Reshaping a minibinder against a Streptomyces helix-turn-helix protein

The starting design is an 81-residue minibinder that lays three helices against a helix-turn-helix domain containing protein from Streptomyces acidiscabies. All structures and binding outcomes here are computed predictions, and none comes from an experiment.

Target sequence: MTLDQVARQAGVGIGTLYRHFPSREALVEALYREEVEQLCASVDTLLAQLRPDLALRSWMDHFADYVEAKREMGDALRALIDTGVVTAATSRERLAGALRHLLAAGAADGTLRADLRAEDMVTAVVGMVSATAIAGGREQLGRLFDLMLDAARGRVGEHGT

Starting design: PGEEDDSEDILIKILEAVLKVLIKAVKEEEDDDDDDEEESDASEFLRFISKLLGISPEQLIEELLELLKKLKERRKEKKKQ

Predicted structure:
């Protein structure tokens, strides 16, 4: 996809787009970073509204929405990602940081197990999303997330006094 | 206590099923390697996720296997106690 096509879809002139983004790679990186930042920032919003165990469950839905939205952007985004502008390690570290925040909050108030590692949670969630996108659907993914939450609560989940 | 322990057993079975789907999808990609300009939908999606999240399908499979190993060892320790 060319910068002209991006400008047309955004409803701005190409000169305006170039004024804010010095290259095609810079634009792609900015769009990608903004969406990851929104996903990670949702942790603070969720924790302000929900117990940490419920915030974790809701965040899993936000992550699934994020992947689905990226997939729906279609060939235009896929072509931009194929240029390698986005650094993959940075995105994964940001997601692990967001989950670490959720898990720490849950451990502190007892709604989640204290022995959970954020990196393991990222791996499991990415695996479930990937597998159900290939051989399942969003409803099945929701059921898997429910079971994962049960495991994250452990033996003292909903039955704690 | 047995009912709460079943959540981890169920998670182990789910992750094993996830692995089977991902391993099959990687094998389909391998079969397309010589003169095929078209990719299967599964291969295309795995490449997309790999670039989006910075983990190759092979790395994801390896990490899931390691996670399964940890969960199974924890289950074994719980049975000893």
């Amino acid at each position: 996809m060319t910068l002209d096509q991006v400008a047309r879809q955004a409803g701005v002139g190409i000169g305006t787009l170039y004024r804010h983004f010095p290259s095609r790679e810079a634009l792609v990186e900015a769009l990608y970073r903004e969406e990851v930042e929104q996903l990670c920032a949702s942790v603070d919003t969720l924790l302000a509204q929900l117990r940490p165990d419920l915030a974790l469950r809701s965040w899993m839905d936000h992550f699934a929405d994020y992947v689905e939205a990226k997939r729906e952007m279609g060939d235009a985004l896929r072509a931009l990602i194929d240029t390698g502008v986005v650094t993959a390690a940075t995105s994964r570290e940001r997601l692990a940081g967001a989950l670490r925040h959720l898990l720490a909050a849950g451990a502190a108030d007892g709604t989640l197990r204290a022995d959970l590692r954020a990196e393991d949670m990222v791996t499991a969630v990415v695996g479930m999303v990937s597998a159900t996108a290939i051989a399942g659907g969003r409803e099945q993914l929701g059921r898997l997330f429910d079971l994962m939450l049960d495991a994250a609560r452990g033996r003292v989940g909903e039955h704690g006094t | 206590p047995g009912e709460e322990d079943d959540s981890e057993d169920i998670l182990i079975k789910i992750l094993e099923a996830v692995l089977k789907v991902l391993i099959k999808a990687v094998k389909e990609e391998e079969d397309d390697d010589d003169d095929d300009e078209e990719e299967s939908d599964a291969s295309e999606f795995l490449r997309f996720i790999s670039k989006l999240l910075g983990i190759s399908p092979e790395q994801l499979i390896e990490e899931l296997l390691e996670l399964l190993k940890k969960l199974k060892e924890r289950r074994k320790e719980k049975k000893k106690q």

The binder's first helix rests Ile10, Ile14, Val18 and Val21 on a nonpolar target surface that includes Met128, Ala131 and Leu147. Its second reaches from the target's Ile134 to Tyr32, and its third crosses Thr123 amid salt bridges. Each design modifies the running best, initially this one. Replaced residues are always the binder's, and the partners they touch are the target's.

What comes of changing glutamate 44 to arginine, glutamate 63 to aspartate and leucine 64 to methionine? Glu44 pairs with Arg78, Glu63 pairs with Arg92 and hydrogen-bonds to Thr123, and Leu64 touches Thr123. Predicted binding is about unchanged, so the running best stays. Arg44 faces a like charge and Asp63 loses the hydrogen bond, but the surviving Arg92 salt bridge and Thr123 packing may suffice.

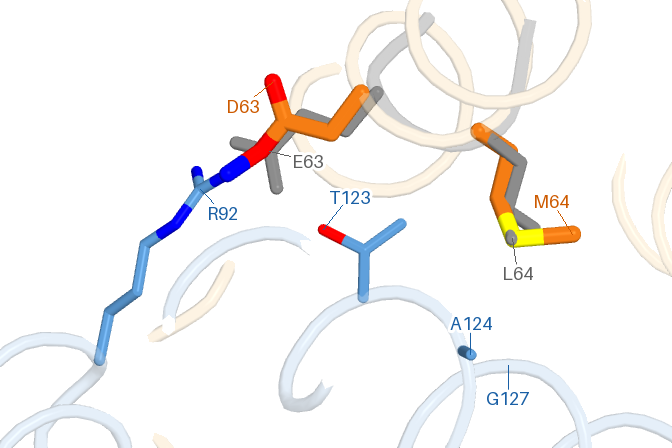
Glutamate 63 to aspartate and leucine 64 to methionine, old side chains gray and new orange, with target Arg92 and Thr123 in blue. The close-ups each come from a single predicted structure, whose polar contacts are dashed; the text goes by what most predictions agree on, which may be fewer bonds.

What about leucine 22 to glutamine, alanine 25 to methionine and phenylalanine 48 to tryptophan? Leu22 rests on Ser130, Ala25 grazes Ile134, and Phe48 lies against Lys70 and Arg71. The design is predicted to destabilize the complex greatly and is dropped. It cannot be placed reliably, so crowding by the larger side chains is only a guess.

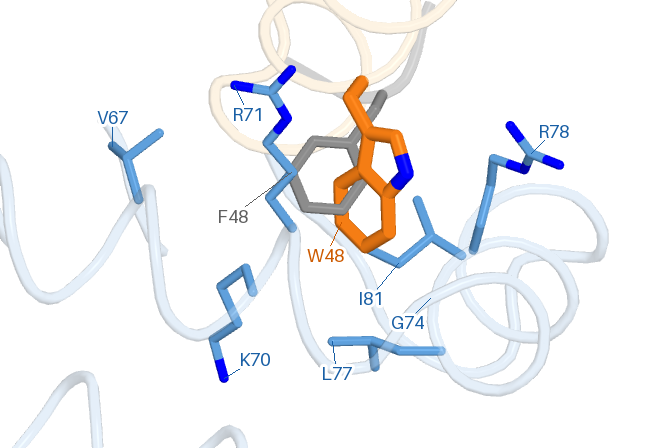
Phenylalanine 48 to tryptophan, beside target Lys70, Arg71 and Arg78.

How do leucine 22 to tyrosine and alanine 25 to serine fare? The originals meet Ser130 and, faintly, Ile134. The pair is expected to reduce affinity sharply and is discarded. No dependable structure emerges, but this stretch may have little tolerance for added bulk or polarity.

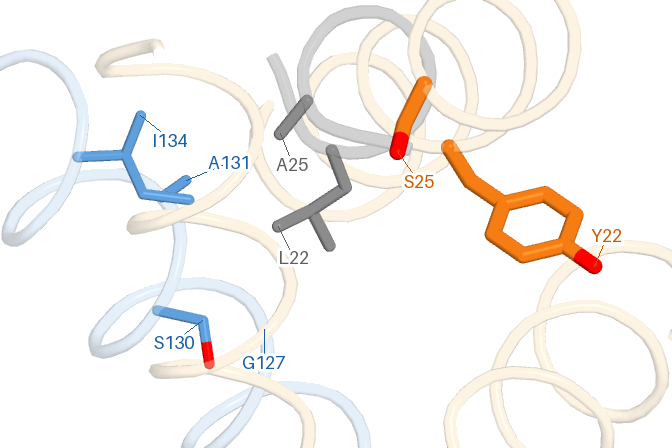
Leucine 22 to tyrosine and alanine 25 to serine, overlaid on the earlier pose near target Ser130 and Ile134.

What follows from phenylalanine 45 to lysine, phenylalanine 48 to histidine and leucine 67 to histidine? Phe45 touches Arg71, Ser130, Ala133 and Ile134, Phe48 meets Lys70 and Arg71, and Leu67 meets Asp120. The design underperforms badly in silico and is set aside. Its placement is uncertain; losing three hydrophobic side chains together may remove too much packing.

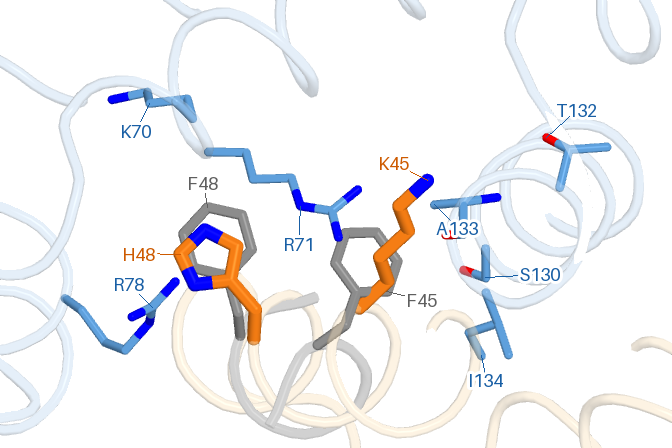
Phenylalanine 45 to lysine and phenylalanine 48 to histidine, overlaid on the earlier pose near target Arg71 and Ile134.

What do leucine 52 to valine and arginine 74 to valine do? Leu52 nestles against Tyr32, Tyr66 and Lys70, while Arg74 pairs with Asp115 near Arg113. Expected affinity hardly moves, and neither replacement is kept. Val52 retains only a backbone hydrogen bond to Tyr32, and Val74 has no steady partner. Relief from Arg113's like charge may offset the lost salt bridge.

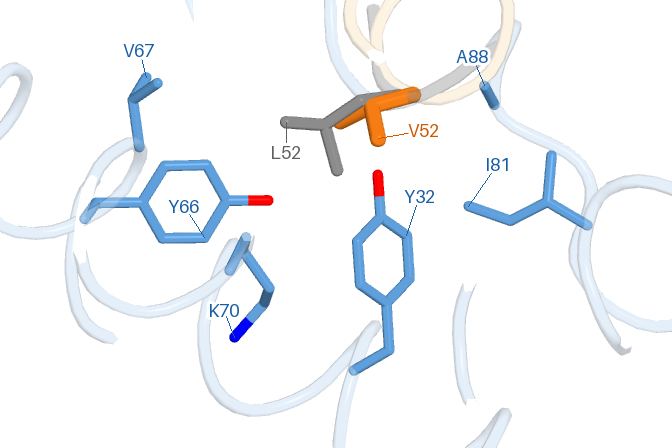
Leucine 52 to valine, beside target Tyr32, Tyr66 and Lys70.

And leucine 46 to histidine with arginine 74 to leucine? Leu46 leans on Ile134, and Arg74 pairs with Asp115. The design performs about equally in silico, leaving the running best in place. His46 still meets Ile134, Leu74 brushes Arg113, and some contacts elsewhere lapse, including the hydrogen bond to Tyr32. The Asp115 salt bridge again seems dispensable.

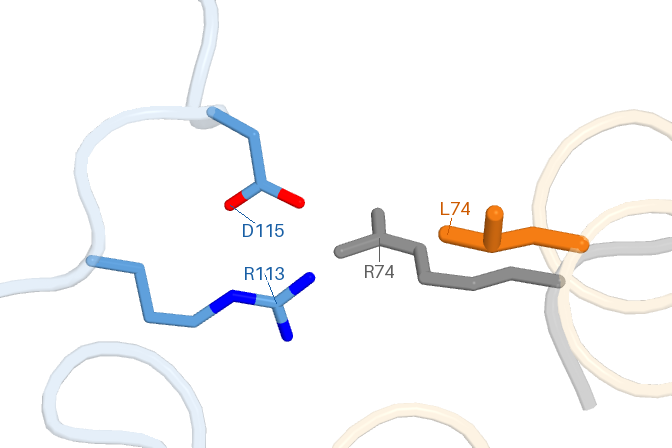
Arginine 74 to leucine, beside target Arg113 and Asp115.

What happens with leucine 46 to valine, isoleucine 49 to phenylalanine and leucine 67 to isoleucine? The leucines touch Ile134 and Asp120 respectively, while Ile49 skims Val67, Val126 and Ser130. The set is predicted to diminish binding greatly and is dropped. Phe49 presses on Phe63, Val67 and Val126, Ile67 adds Thr123, and Val46 nearly leaves Ile134. The ring may wedge the surfaces apart, since binder Phe48 loses Arg71 and binder Leu60 loses Gly127.

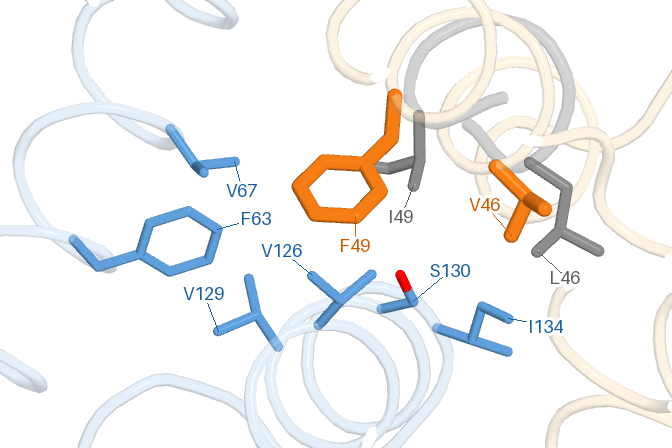
Isoleucine 49 to phenylalanine and leucine 46 to valine, beside target Phe63, Val67 and Ile134.

Where do alanine 25 to leucine, lysine 51 to arginine and glutamate 63 to valine lead? Ala25 grazes Ile134, Lys51 touches Ile81 and pairs with Asp82, and Glu63 engages Arg92 and Thr123. The design is expected to reduce affinity steeply and is not kept. No trustworthy arrangement results, though crowding at 25 or lost polar bonds at 63 could contribute.

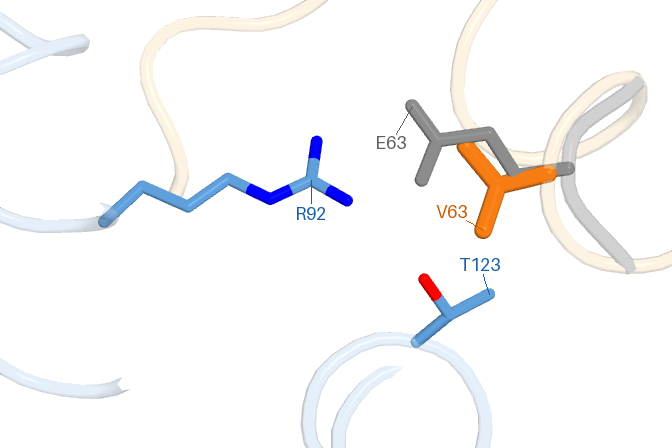
Glutamate 63 to valine, overlaid on the earlier pose near target Arg92 and Thr123.

What of aspartate 32 to glycine, leucine 60 to phenylalanine and glutamate 63 to isoleucine? Asp32 sits in a loop without a steady partner, Leu60 covers Val126 and Gly127, and Glu63 holds Arg92 and Thr123. The design is predicted to destabilize the complex severely and is discarded. Its contacts are unresolved, but isoleucine cannot form a salt bridge, and a ring may fit poorly against Gly127.

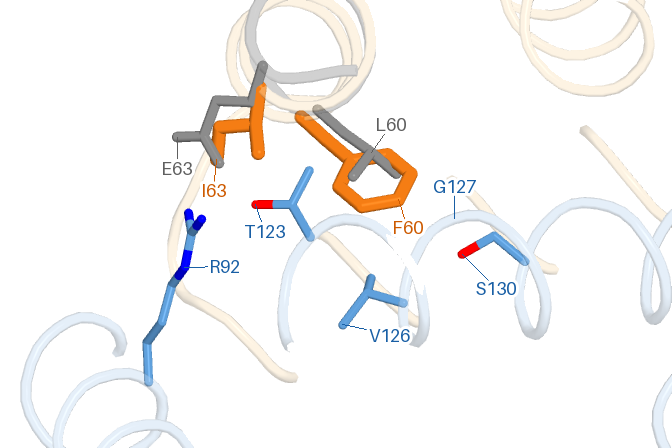
Leucine 60 to phenylalanine and glutamate 63 to isoleucine, overlaid on the earlier pose near target Arg92 and Val126.

How does the binder take leucine 67 to lysine and lysine 70 to arginine? Leu67 touches Asp120, and Lys70 pairs with it near Arg117. This design underperforms heavily in silico and is dropped. The model finds no settled placement; extra positive charge near the target's Arg117 is one possible cause.

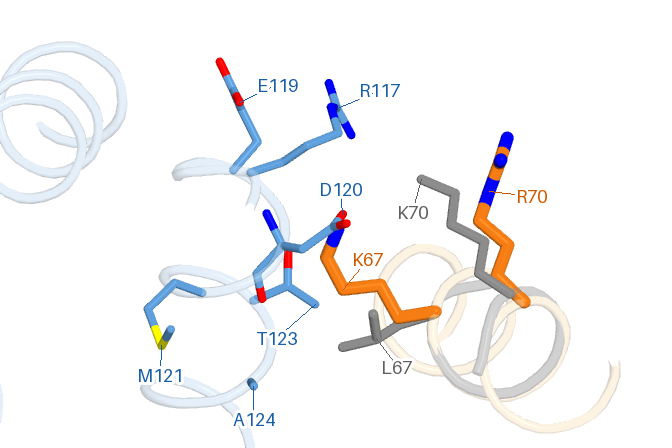
Leucine 67 to lysine and lysine 70 to arginine, overlaid on the earlier pose near target Arg117 and Asp120.

What results from serine 7 to alanine, leucine 11 to alanine and phenylalanine 45 to lysine? Ser7 and Leu11 both touch Ala151, while Phe45 spans Arg71, Ser130, Ala133 and Ile134. The design is predicted to boost binding and becomes the running best. Ala7 adds Gly154, Ala11 only grazes Ala151, and Lys45 keeps Ile134 and hydrogen-bonds to the Ala133 backbone, despite the nearby charge of Arg71. Binder Ile14 gains Met148 and binder Ile49 settles onto Ser130, suggesting a closer fit, though no single replacement can be credited.

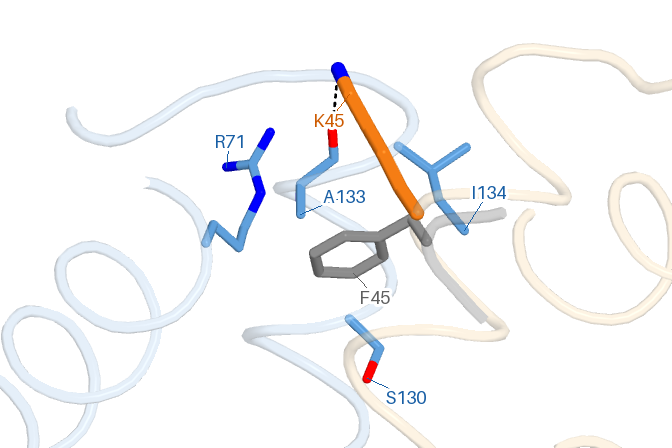
Phenylalanine 45 to lysine, beside target Arg71, Ala133 and Ile134.

What about alanine 7 to glutamate, leucine 53 to lysine and glutamate 63 to arginine? Ala7 touches Ala151 and Gly154, Leu53 meets Phe63 and Val126, and Glu63 bonds with Arg92 and Thr123. The set is expected to reduce affinity greatly and is discarded. Without a reliable structure, plausible causes are a charge buried at 53 and repulsion between Arg63 and the target's Arg92.

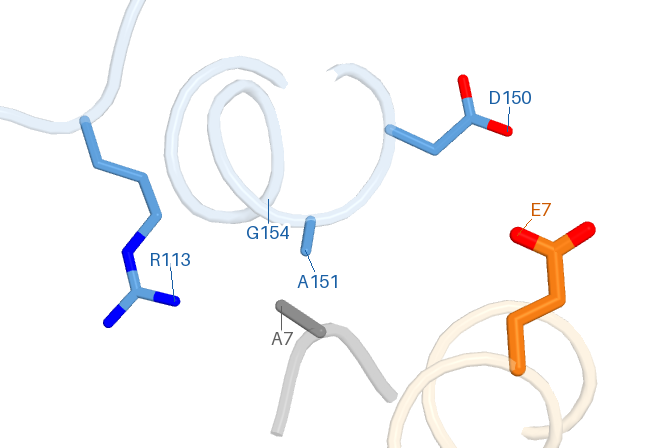
Alanine 7 to glutamate, overlaid on the earlier pose near target Asp150, Ala151 and Gly154.

How do glutamate 4 to serine and leucine 53 to tyrosine fare? Glu4 has no steady partner, and Leu53 lies against Phe63 and Val126. The pair is predicted to stabilize the complex and joins the running best. Ser4 brushes Arg113, while Tyr53 contacts Arg92, Val122 and Val126 and hydrogen-bonds to Thr123. A ring with a polar tip may suit this mixed patch, although the two replacements are not separated here.

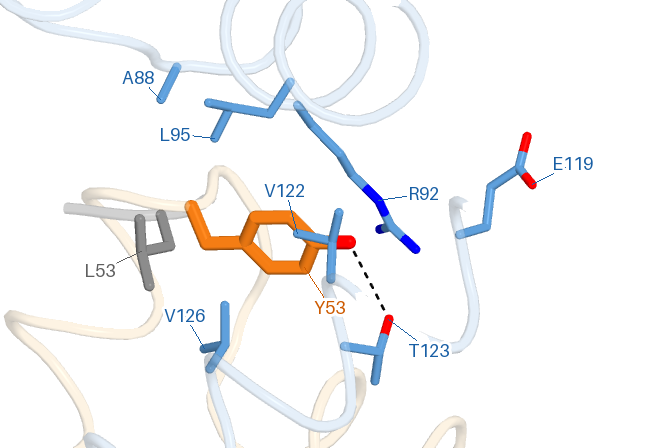
Leucine 53 to tyrosine, beside target Arg92, Val122, Thr123 and Val126.

What comes of lysine 51 to serine with tyrosine 53 to leucine? Lys51 now touches just Ile81, and Tyr53 reaches Arg92, Val122, Thr123 and Val126. Predicted binding stays about level, and the running best stands. Ser51 skims Ile81 and Ala88, while Leu53 keeps Arg92 and Val126 without the hydrogen bond. Tyrosine therefore seems optional, and may not explain the preceding gain alone.

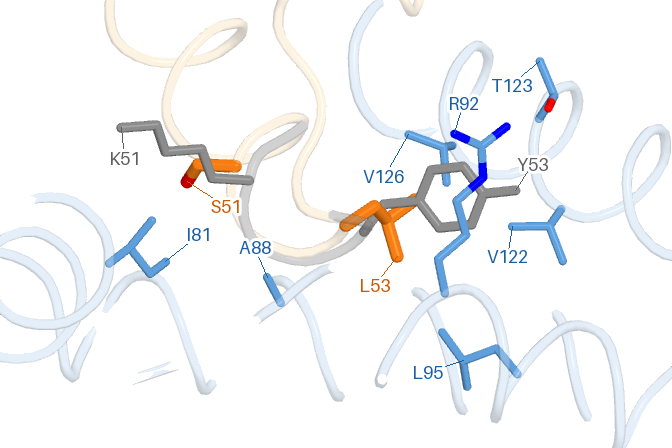
Tyrosine 53 to leucine and lysine 51 to serine, beside target Ile81, Arg92 and Val126.

What do alanine 25 to isoleucine, isoleucine 49 to methionine and leucine 52 to lysine do? Ala25 grazes Ile134, Ile49 meets Val67 and Ser130, and Leu52 touches Tyr32, Val67 and Lys70. The design is predicted to diminish binding sharply and is dropped. Its position is unresolved, but Lys52 could repel Lys70, and every design enlarging Ala25 has fared similarly.

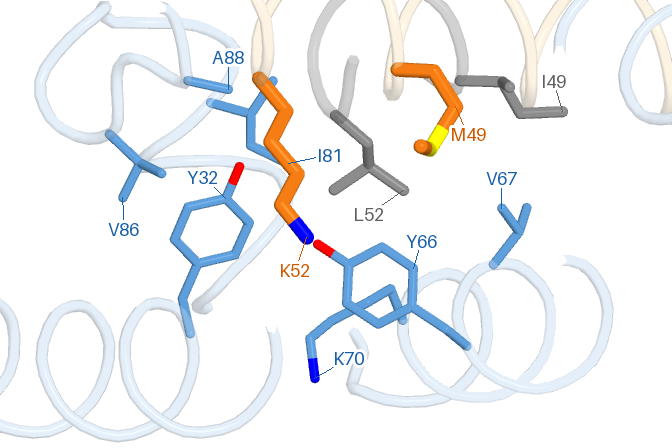
Isoleucine 49 to methionine and leucine 52 to lysine, overlaid on the earlier pose near target Val67 and Lys70.

And alanine 11 to leucine, lysine 45 to asparagine and arginine 47 to lysine? Ala11 skims Met148 and Ala151, Lys45 engages Arg71, Ala133 and Ile134, and Arg47 now lacks a steady partner. The design underperforms in silico and is not kept. Asn45 trades those contacts for a hydrogen bond to Arg71, Lys47 stays free, and Leu11 meets Met148 as binder Ile14 loses it. Either the shorter reach at 45 or the bulk at 11 could be responsible.

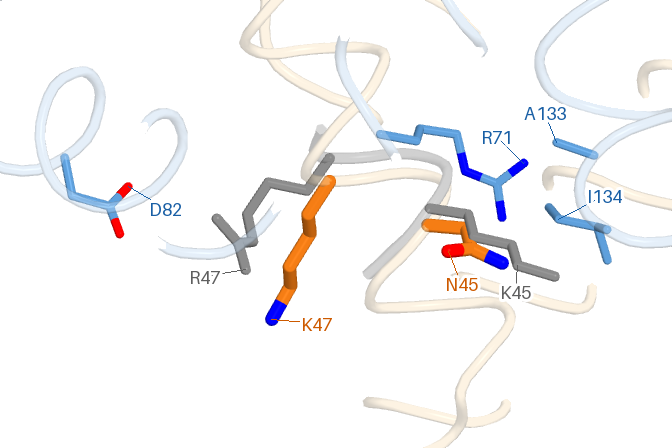
Lysine 45 to asparagine and arginine 47 to lysine, beside target Arg71, Asp82 and Ala133.

What happens with alanine 11 to histidine, leucine 52 to valine and lysine 70 to leucine? Ala11 lightly meets Met148 and Ala151, Leu52 touches Tyr32, Val67 and the target's Lys70, and the binder's Lys70 pairs with Asp120. The design is predicted to destabilize the complex greatly and is discarded. No credible placement emerges. Valine 52 is tolerated in an earlier design, so suspicion falls on bulk at 11 or the lost salt bridge.

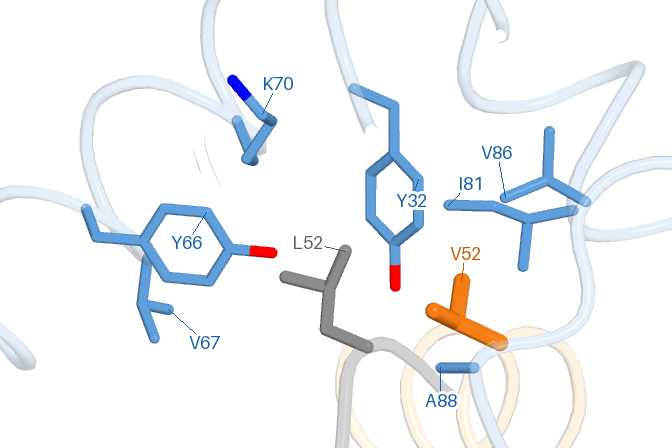
Leucine 52 to valine, overlaid on the earlier pose near target Tyr32, Val67 and Lys70.

The best design overall carries glutamate 4 to serine, serine 7 to alanine, leucine 11 to alanine, phenylalanine 45 to lysine and leucine 53 to tyrosine. It far outperforms the start in silico, and its interface is modelled with confidence.

Final design: PGESDDAEDIAIKILEAVLKVLIKAVKEEEDDDDDDEEESDASEKLRFISKLYGISPEQLIEELLELLKKLKERRKEKKKQ

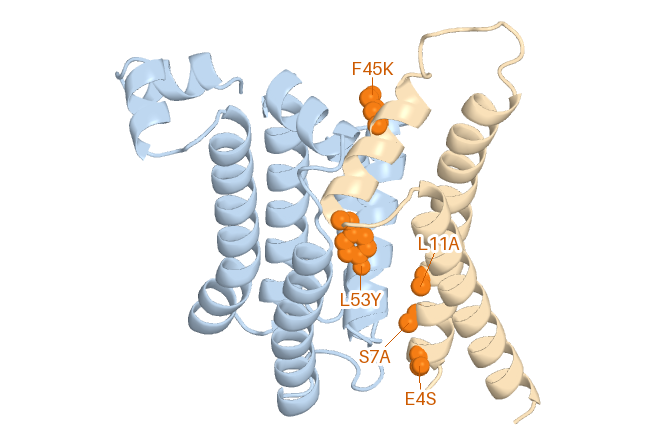
The final complex, target pale blue and binder pale orange, with side chains that differ from the start as orange spheres.

What does this target want from a binder? The predictions favor a nonpolar first helix, with Ile10, Ile14, Val18, Val21 and Leu22 covering the target's surface around Met128, Ala131 and Leu147, and small side chains at 7, 11 and 25. On the second helix they favor Lys45 reaching the target's Ala133 backbone, hydrophobic Phe48, Ile49 and Leu52, and tyrosine or leucine at 53. On the third they favor leucines at 60 and 67, an acid at 63 for the target's Arg92, and lysine at 70 for its Asp120. Binder positions 44 and 74 appear forgiving.

The predictions disfavor added bulk at binder positions 11, 25, 49 and 60, polar replacements at 22, positive charge at 52, 53 or 67, and loss of the acid at 63. Because the replacements always come in groups, each of these preferences remains an inference.